The target is a bacterial YCII-related domain-containing protein, or possibly just one domain of it, and the binder is a nanobody aimed at a mostly helical patch on its surface.

Target sequence: MYLFLVNYKKPLEEVEKNLEAHRAYLDKYYSLKKFIFSGRRNPRTGGCILCNASNEAEVKAIIKEDPFYFKGIADYEILDISLTKYAAGFEKFL

Starting nanobody: QVQLVESGGGSVQAGGSLRLSCAASGYSLSTYDIGWFRQAPGKEREGVAALFTGTGGTYYADSVKGRFTVSLDNAKNTVYLQMNSLKPEDTALYYCAAYDLDSEGPGVEENADYWGQGTQVTVSA

Folding the sequences together gives this model.
């Protein structure tokens, strides 16, 4: 299980201009059952994405498609997480 | 060394179609991300489409979304840009570019490892 911390490196004005394209990217990977959730951090310095992928190579290929990433608007920090506990019903995303 | 050669450009009436080709020699395009760019007279070069070969994913600029389609033929080592419903504002010199898979990708032009020479597309009103 991988958690992405998406960290903006451009002003919010530039982020807003690309938000529609970024959301389309998110929708693709939701439909492919790779993304479980995504969210905007507070304060608004970036976001996060929970991704169910097989390995780091797959994760890096998925991240590369994000317009925020390949246009240099944001950097990604990748956390490889082994789940130890979760709420009942979460297993449908495993 | 890699050489990229664009072809398929030409003149067409508005509403018409063209298919551009970007043929590679020296390296397999399946190990590169591919960007399509265009430059109209007096304008800066802009990215119009991308193919992310690691996932098979694609990207299109808003100005061409729904009209242009990028694809790869591995057997011919060629990337295609199918351009439908062409408009006069699509008139430009079109380039392909290849990006090492370790790069940030086609949205950052200075990271391209190889560029083609370009093929002219002219769309009459």
């Amino acid at each position: 299980m991988y958690l992405f911390l998406v960290n903006y490196k451009k002003p919010l004005e530039e982020v807003e201009k690309n938000l529609e394209a970024h959301r389309a990217y998110l929708d693709k990977y939701y439909s492919l059952k790779k993304f479980i959730f995504s969210g905007r951090r507070n304060p608004r310095t970036g976001g996060c994405i929970l991704c169910n992928a097989s390995n780091e190579a797959e994760v890096k290929a998925i991240i590369k498609e994000d317009p925020f990433y390949f246009k240099g608007i944001a950097d990604y920090e990748i956390l490889d997480i082994s789940l130890t506990k979760y709420a009942a019903g979460f297993e449908k995303f495993l | 060394q890699v050489q990229l050669v664009e072809s398929g450009g030409g003149s067409v009436q508005a509403g018409g179609s063209l298919r551009l080709s970007c043929a590679a020699s020296g390296y397999s395009l399946s190990t590169y991300d591919i960007g399509w760019f265009r430059q109209a007279p007096g304008k800066e070069r802009e990215g119009v489409a991308a193919l992310f070969t690691g996932t098979g994913g694609t990207y299109y600029a808003d100005s061409v979304k729904g009209r242009f389609t990028v694809s790869l033929d591995n057997a011919k080592n060629t990337v295609y840009l199918q351009m439908n419903s062409l408009k006069p504002e699509d008139t430009a010199l079109y380039y392909c570019a290849a990006y090492d898979l370790d790069s940030e990708g086609p949205g950052v032009e200075e990271n391209a490892d190889y560029w083609g020479q370009g093929t002219q597309v002219t769309v009459s009103a």

Numbering runs sequentially along each chain, without an antibody scheme. Nothing here is measured: the structures are modelled, and binding changes reflect how a prediction rates each variant's interface.

At the start, the binder's D33 in CDR1 forms a salt bridge with target K64, which also hydrogen-bonds to the backbone of L101 in CDR3. CDR2 covers target A61, K64, E65, P67, F70 and K71. Each mutant is made from the best design so far, called the parent.

The first mutant is T55→R in CDR2, where threonine rests against target A61 and E65 and hydrogen-bonds to E65. In predicted binding, this is a step backward from the parent. The model cannot place the mutant confidently. Arginine could pair with glutamate, but is probably too long to reproduce threonine's close fit.

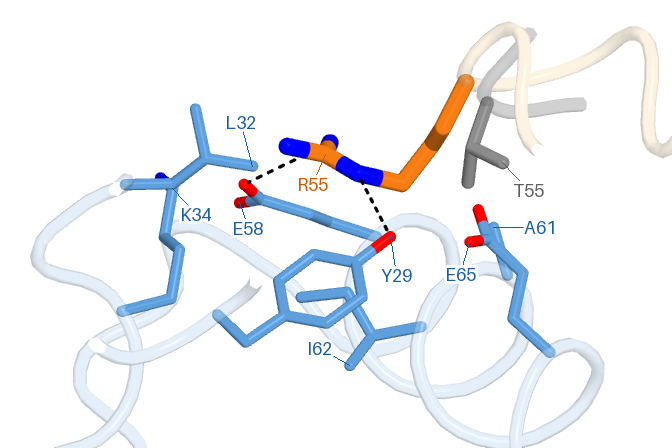
T55→R near target A61, I62 and E65, with the old side chain gray, the new one orange and target residues blue. Only one of the repeated predictions is pictured each time, with dashes for its possible hydrogen bonds; some don't hold up in repeat predictions, and the text doesn't count them.

D100→P changes a CDR3 aspartate that only grazes target K64. The predicted affinity roughly equals the parent's. The pose is uncertain, so the tie says little about proline here, and the mutation is not kept.

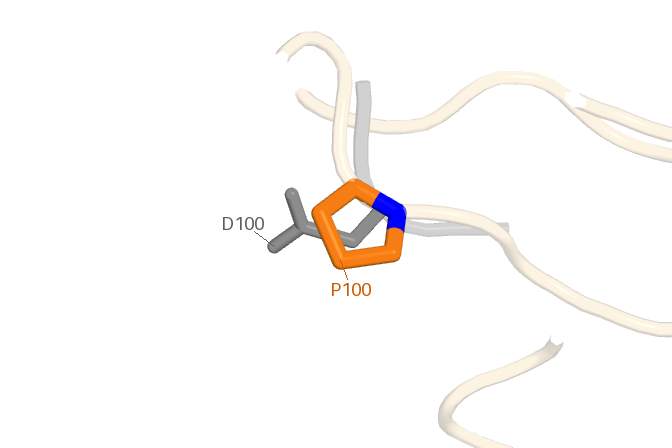
D100→P, with no target residue close enough to be drawn.

T58→D and Y59→H come together in CDR2. T58 brushes target E65, while Y59 lies against P67 and F70 and hydrogen-bonds to K71. The pair leaves modelled affinity essentially conserved. D58 still brushes E65, and H59 keeps only the F70 packing. The contacts don't explain why those losses cost so little, and the parent stays.

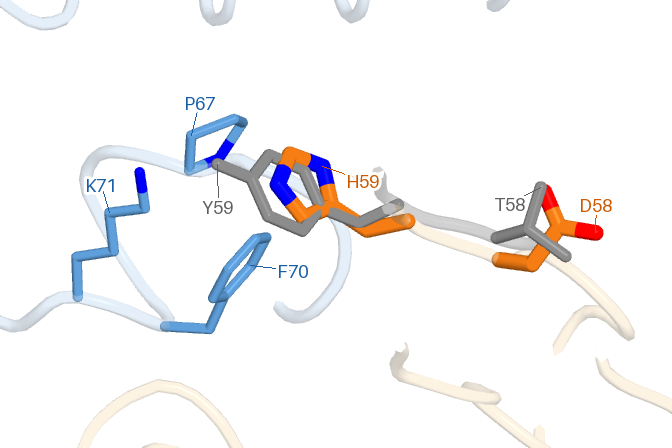
T58→D and Y59→H, with target P67, F70 and K71.

After G57→D, at a CDR2 glycine in slight contact with target K28 and E65, the binder is predicted to hold on more loosely than the parent. No reliable pose emerges. Repulsion from E65 is one possibility, and lack of room is another.

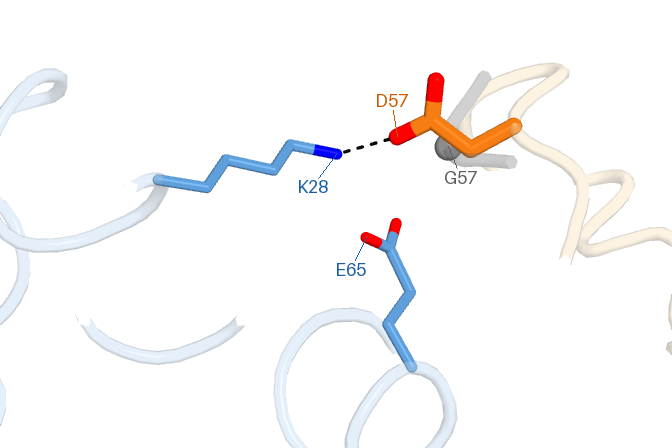
G57→D, with target K28 and E65.

F52→Y and D102→P alter a CDR2 ring that sits against target K64, E65 and F70, and a CDR3 aspartate that skims K64. Computed binding falls below the parent's, and the placement is uncertain. Either the added hydroxyl or the stiffened loop could be responsible.

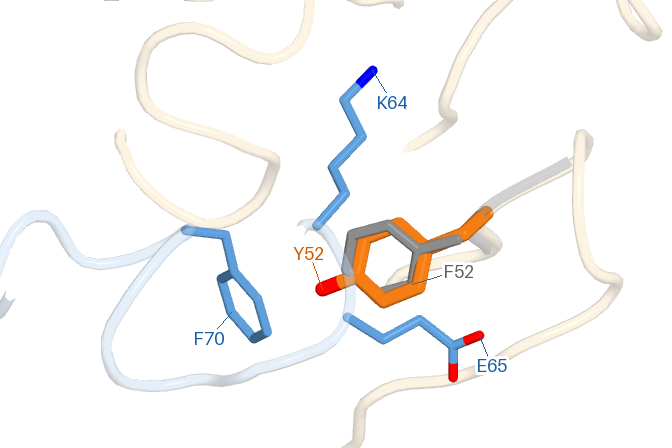
F52→Y, with target K64, E65 and F70.

G57→K puts a positive charge at the glycine beside target K28 and E65. Its predicted affinity trails the parent's, again without a dependable pose. Since both charges lose, the site may need glycine's small size or backbone freedom.

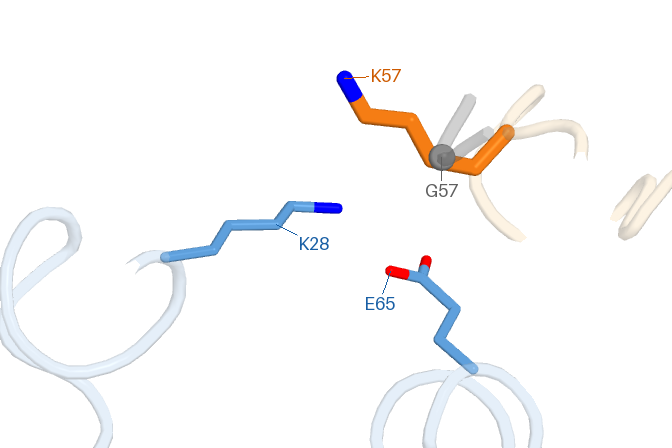
G57→K, with target K28 and E65.

G107→N replaces a CDR3 glycine that grazes target F70. This mutation improves predicted affinity, and the mutant becomes the parent. N107 itself only brushes K64, Y69 and F70, but the binder's G105 gains a backbone hydrogen bond to target Y69, and P106 now rests on that tyrosine. The benefit probably comes from repositioning the loop.

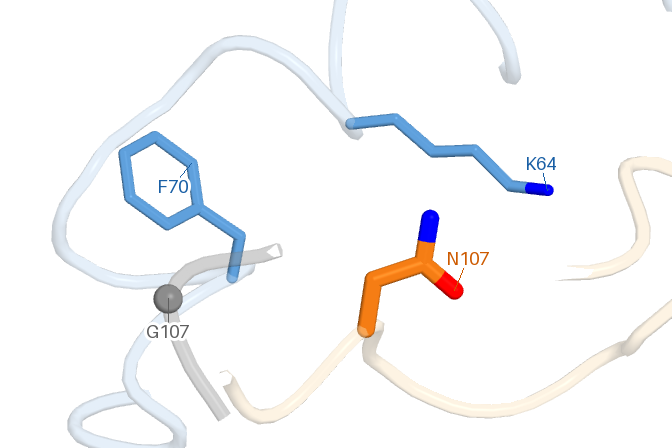
G107→N, with target K64 and F70.

Y59→H is now tried alone, in a parent whose Y59 leans on target F70. The binder is expected to grip more loosely than the parent. H59 still meets F70, and P106 gains contact with it too, so the contacts offer no clear explanation. The earlier tie involved both a second mutation and a different parent.

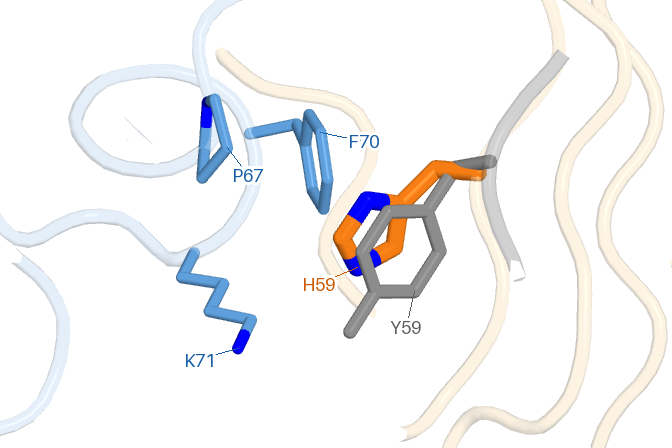
Y59→H, with target P67, F70 and K71.

F52→L swaps the ring against target K64, E65 and F70 for a branched aliphatic side chain. In predicted binding, it is a large step backward, and the model finds no convincing pose. Hydrophobicity alone seems insufficient: leucine probably cannot cover F70 and the long K64 and E65 side chains as a flat ring does.

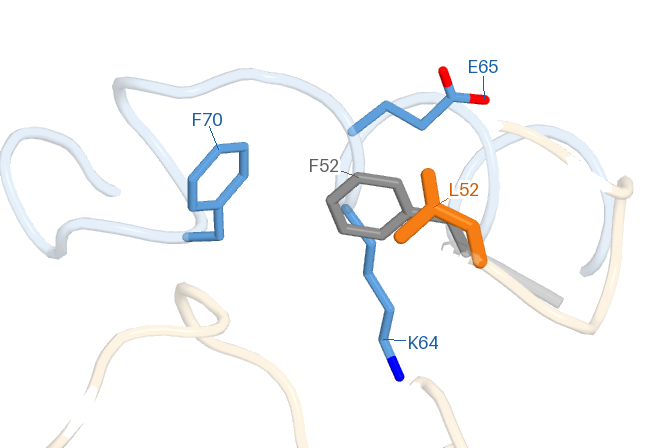
F52→L, with target K64, E65 and F70.

G57→D is repeated in the current parent, where the glycine still skims target K28 and E65. Its computed affinity falls far short of the parent's, with no trustworthy pose. The change in CDR3 apparently does nothing to accommodate an aspartate here.

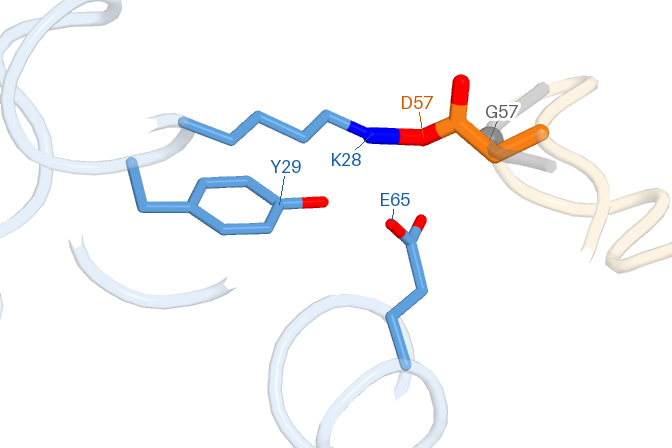
G57→D, with target K28, Y29 and E65.

S103→L and V108→L both enlarge CDR3 residues. S103 lightly touches target K64, and V108 makes a backbone-to-backbone hydrogen bond with F70. Together they compromise predicted affinity and leave the pose uncertain. Leucine can make the same backbone bond, so extra bulk at either position is a plausible cause.

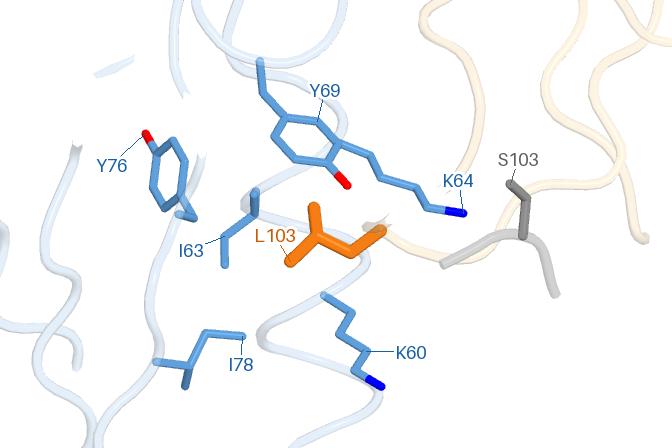
S103→L, with target K60, I63, K64 and Y69.

After E104→Q, which neutralizes a CDR3 residue with no consistent target contact, the modelled hold is looser than the parent's. The mutant has no confident placement, and direct contacts don't account for the loss. The charge might support the loop's shape or attract this lysine-rich surface from a distance.

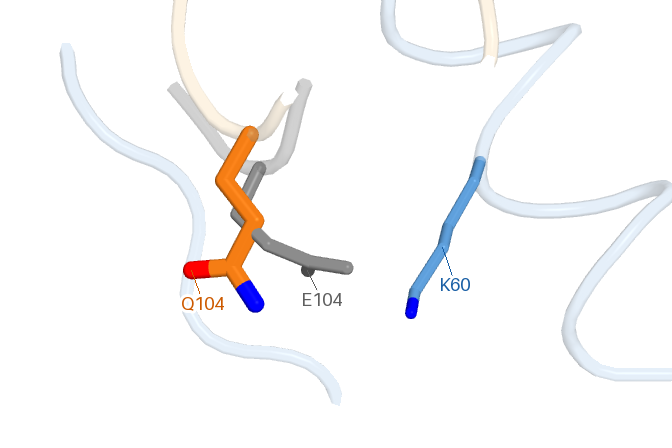
E104→Q, with target K60.

D33→R and G57→V change an aspartate that in this parent only grazes target K64, and the glycine beside K28 and E65. Predicted binding drops far below the parent's, and no firm pose is found. Arginine may repel K64 and valine may crowd position 57, but their effects cannot be separated.

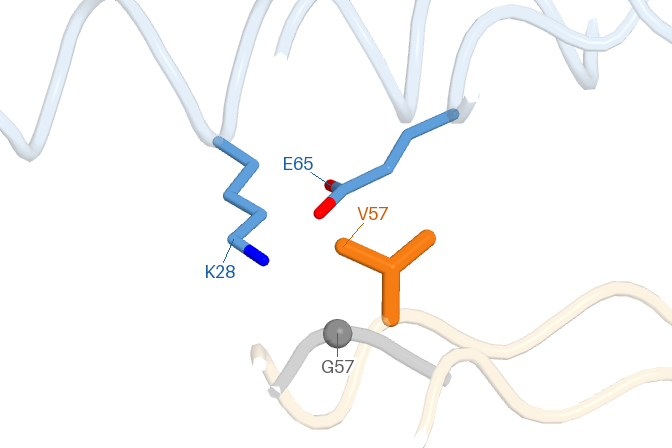
G57→V, with target K28 and E65.

T55→S and P106→I replace the threonine that meets target A61 and E65 and the proline resting on Y69. The expected affinity trails the parent's, with the pose unresolved. Serine keeps a hydroxyl for E65 but lacks threonine's methyl, while isoleucine gives up proline's backbone constraint. Either could matter.

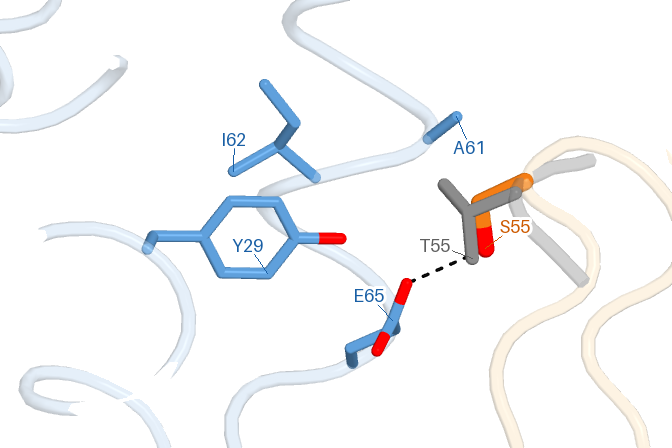
T55→S, with target Y29, A61, I62 and E65.

T55→S is next paired with P106→S, altering the same contacts with target A61, E65 and Y69. Predicted affinity is severely compromised, and the pose is again uncertain. This mutant differs from the previous one only at 106, suggesting that a nonpolar residue suits the spot beside Y69 better than a small polar one.

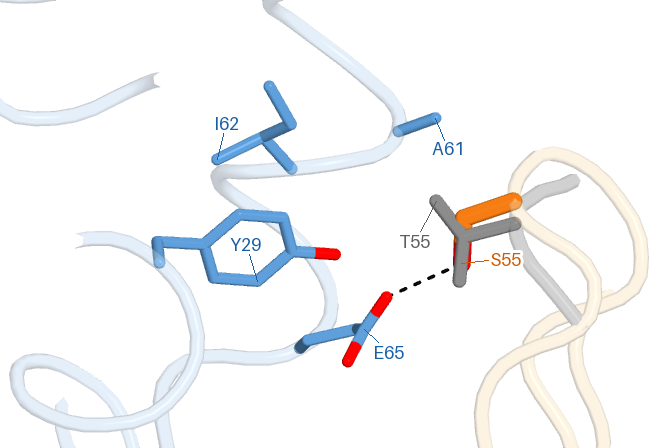
T55→S, with target Y29, A61, I62 and E65.

After G105→H, at the CDR3 glycine whose backbone hydrogen-bonds to target Y69, the binder is predicted to hold on far more tightly than the parent. This mutant becomes the new parent. H105 lies against Y69, G72 and D75, and hydrogen-bonds to D75 and the Y69 backbone. The binder's P106 also gains packing on K64 and F70, and N107 a backbone-to-backbone bond with F70. Histidine offers both a flat surface and polar nitrogens, which likely lets it fill unused space and anchor the loop.

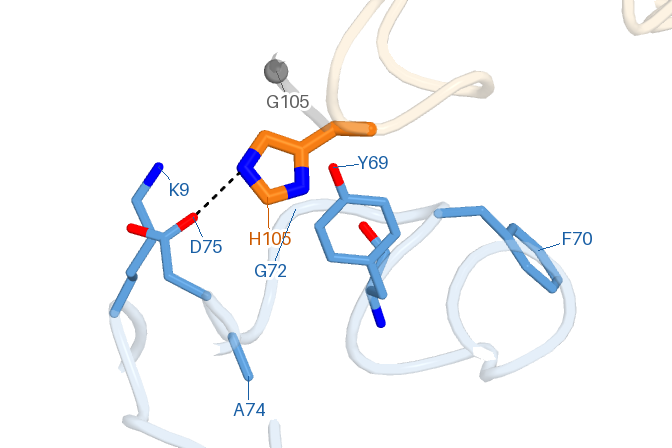
G105→H, with target K9, Y69, F70, G72 and D75.

S103→A and N107→G trim two CDR3 side chains. S103 brushes target K64 and Y69, while N107 rests on F70 and bonds to it through the backbone. In predicted binding, the pair improves on the parent, and both are kept. A103 grazes only K64. G107 loses the packing but retains the backbone bond, and V108 gains one with F70 as well, while T55 stops packing against E65. Smaller residues may let the loop settle closer now that H105 anchors it, though neither mutation can be credited alone.

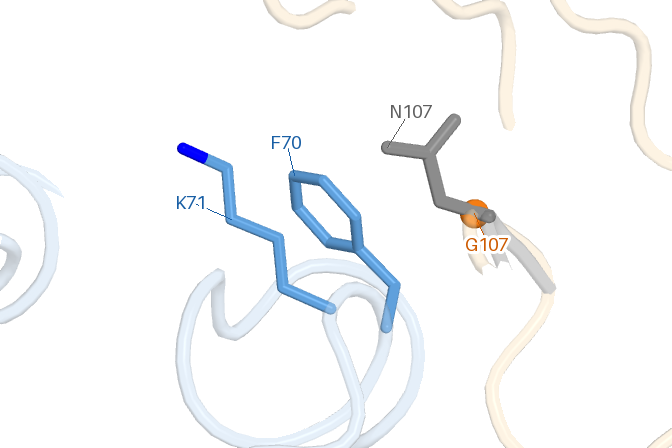
N107→G, with target F70 and K71.

That mutant is the best design overall, with a confidently modelled interface and predicted binding far better than the start. Position 107 is back to glycine, so only S103→A and G105→H remain.

Final nanobody: QVQLVESGGGSVQAGGSLRLSCAASGYSLSTYDIGWFRQAPGKEREGVAALFTGTGGTYYADSVKGRFTVSLDNAKNTVYLQMNSLKPEDTALYYCAAYDLDAEHPGVEENADYWGQGTQVTVSA

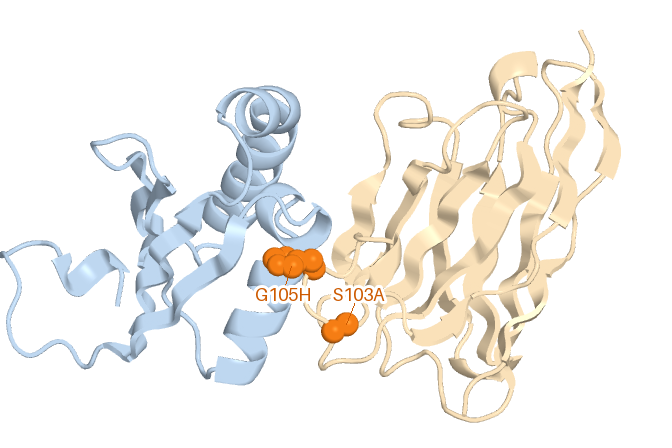
The final complex, with the target pale blue, the binder pale orange and side chains that differ from the start as orange spheres.

Against this target, the predictions favor a CDR3 that lies close along target Y69 through K71. Histidine at binder position 105 gives the clearest gain, and in the final model it hydrogen-bonds to target K9, D75 and the Y69 backbone. Proline at 106 packs against K64, Y69 and F70, while G107 and V108 bond to F70 through their backbones. A small residue at 103 and glutamate at 104 fit the best predictions.

Elsewhere, they favor phenylalanine at binder position 52 against target K64, E65 and F70, threonine at 55 bonding to E65, glycine at 57, and tyrosine at 59 against F70 and K71. Target K64 is also held by the binder's D33 and the L101 backbone. The predictions argue against leucine at 52, arginine at 55, either charge at 57, histidine alone at 59 and glutamine at 104. Reversing the charge at 33, replacing P106 and enlarging 103 or 108 also look unfavorable, though these appear only in double mutants.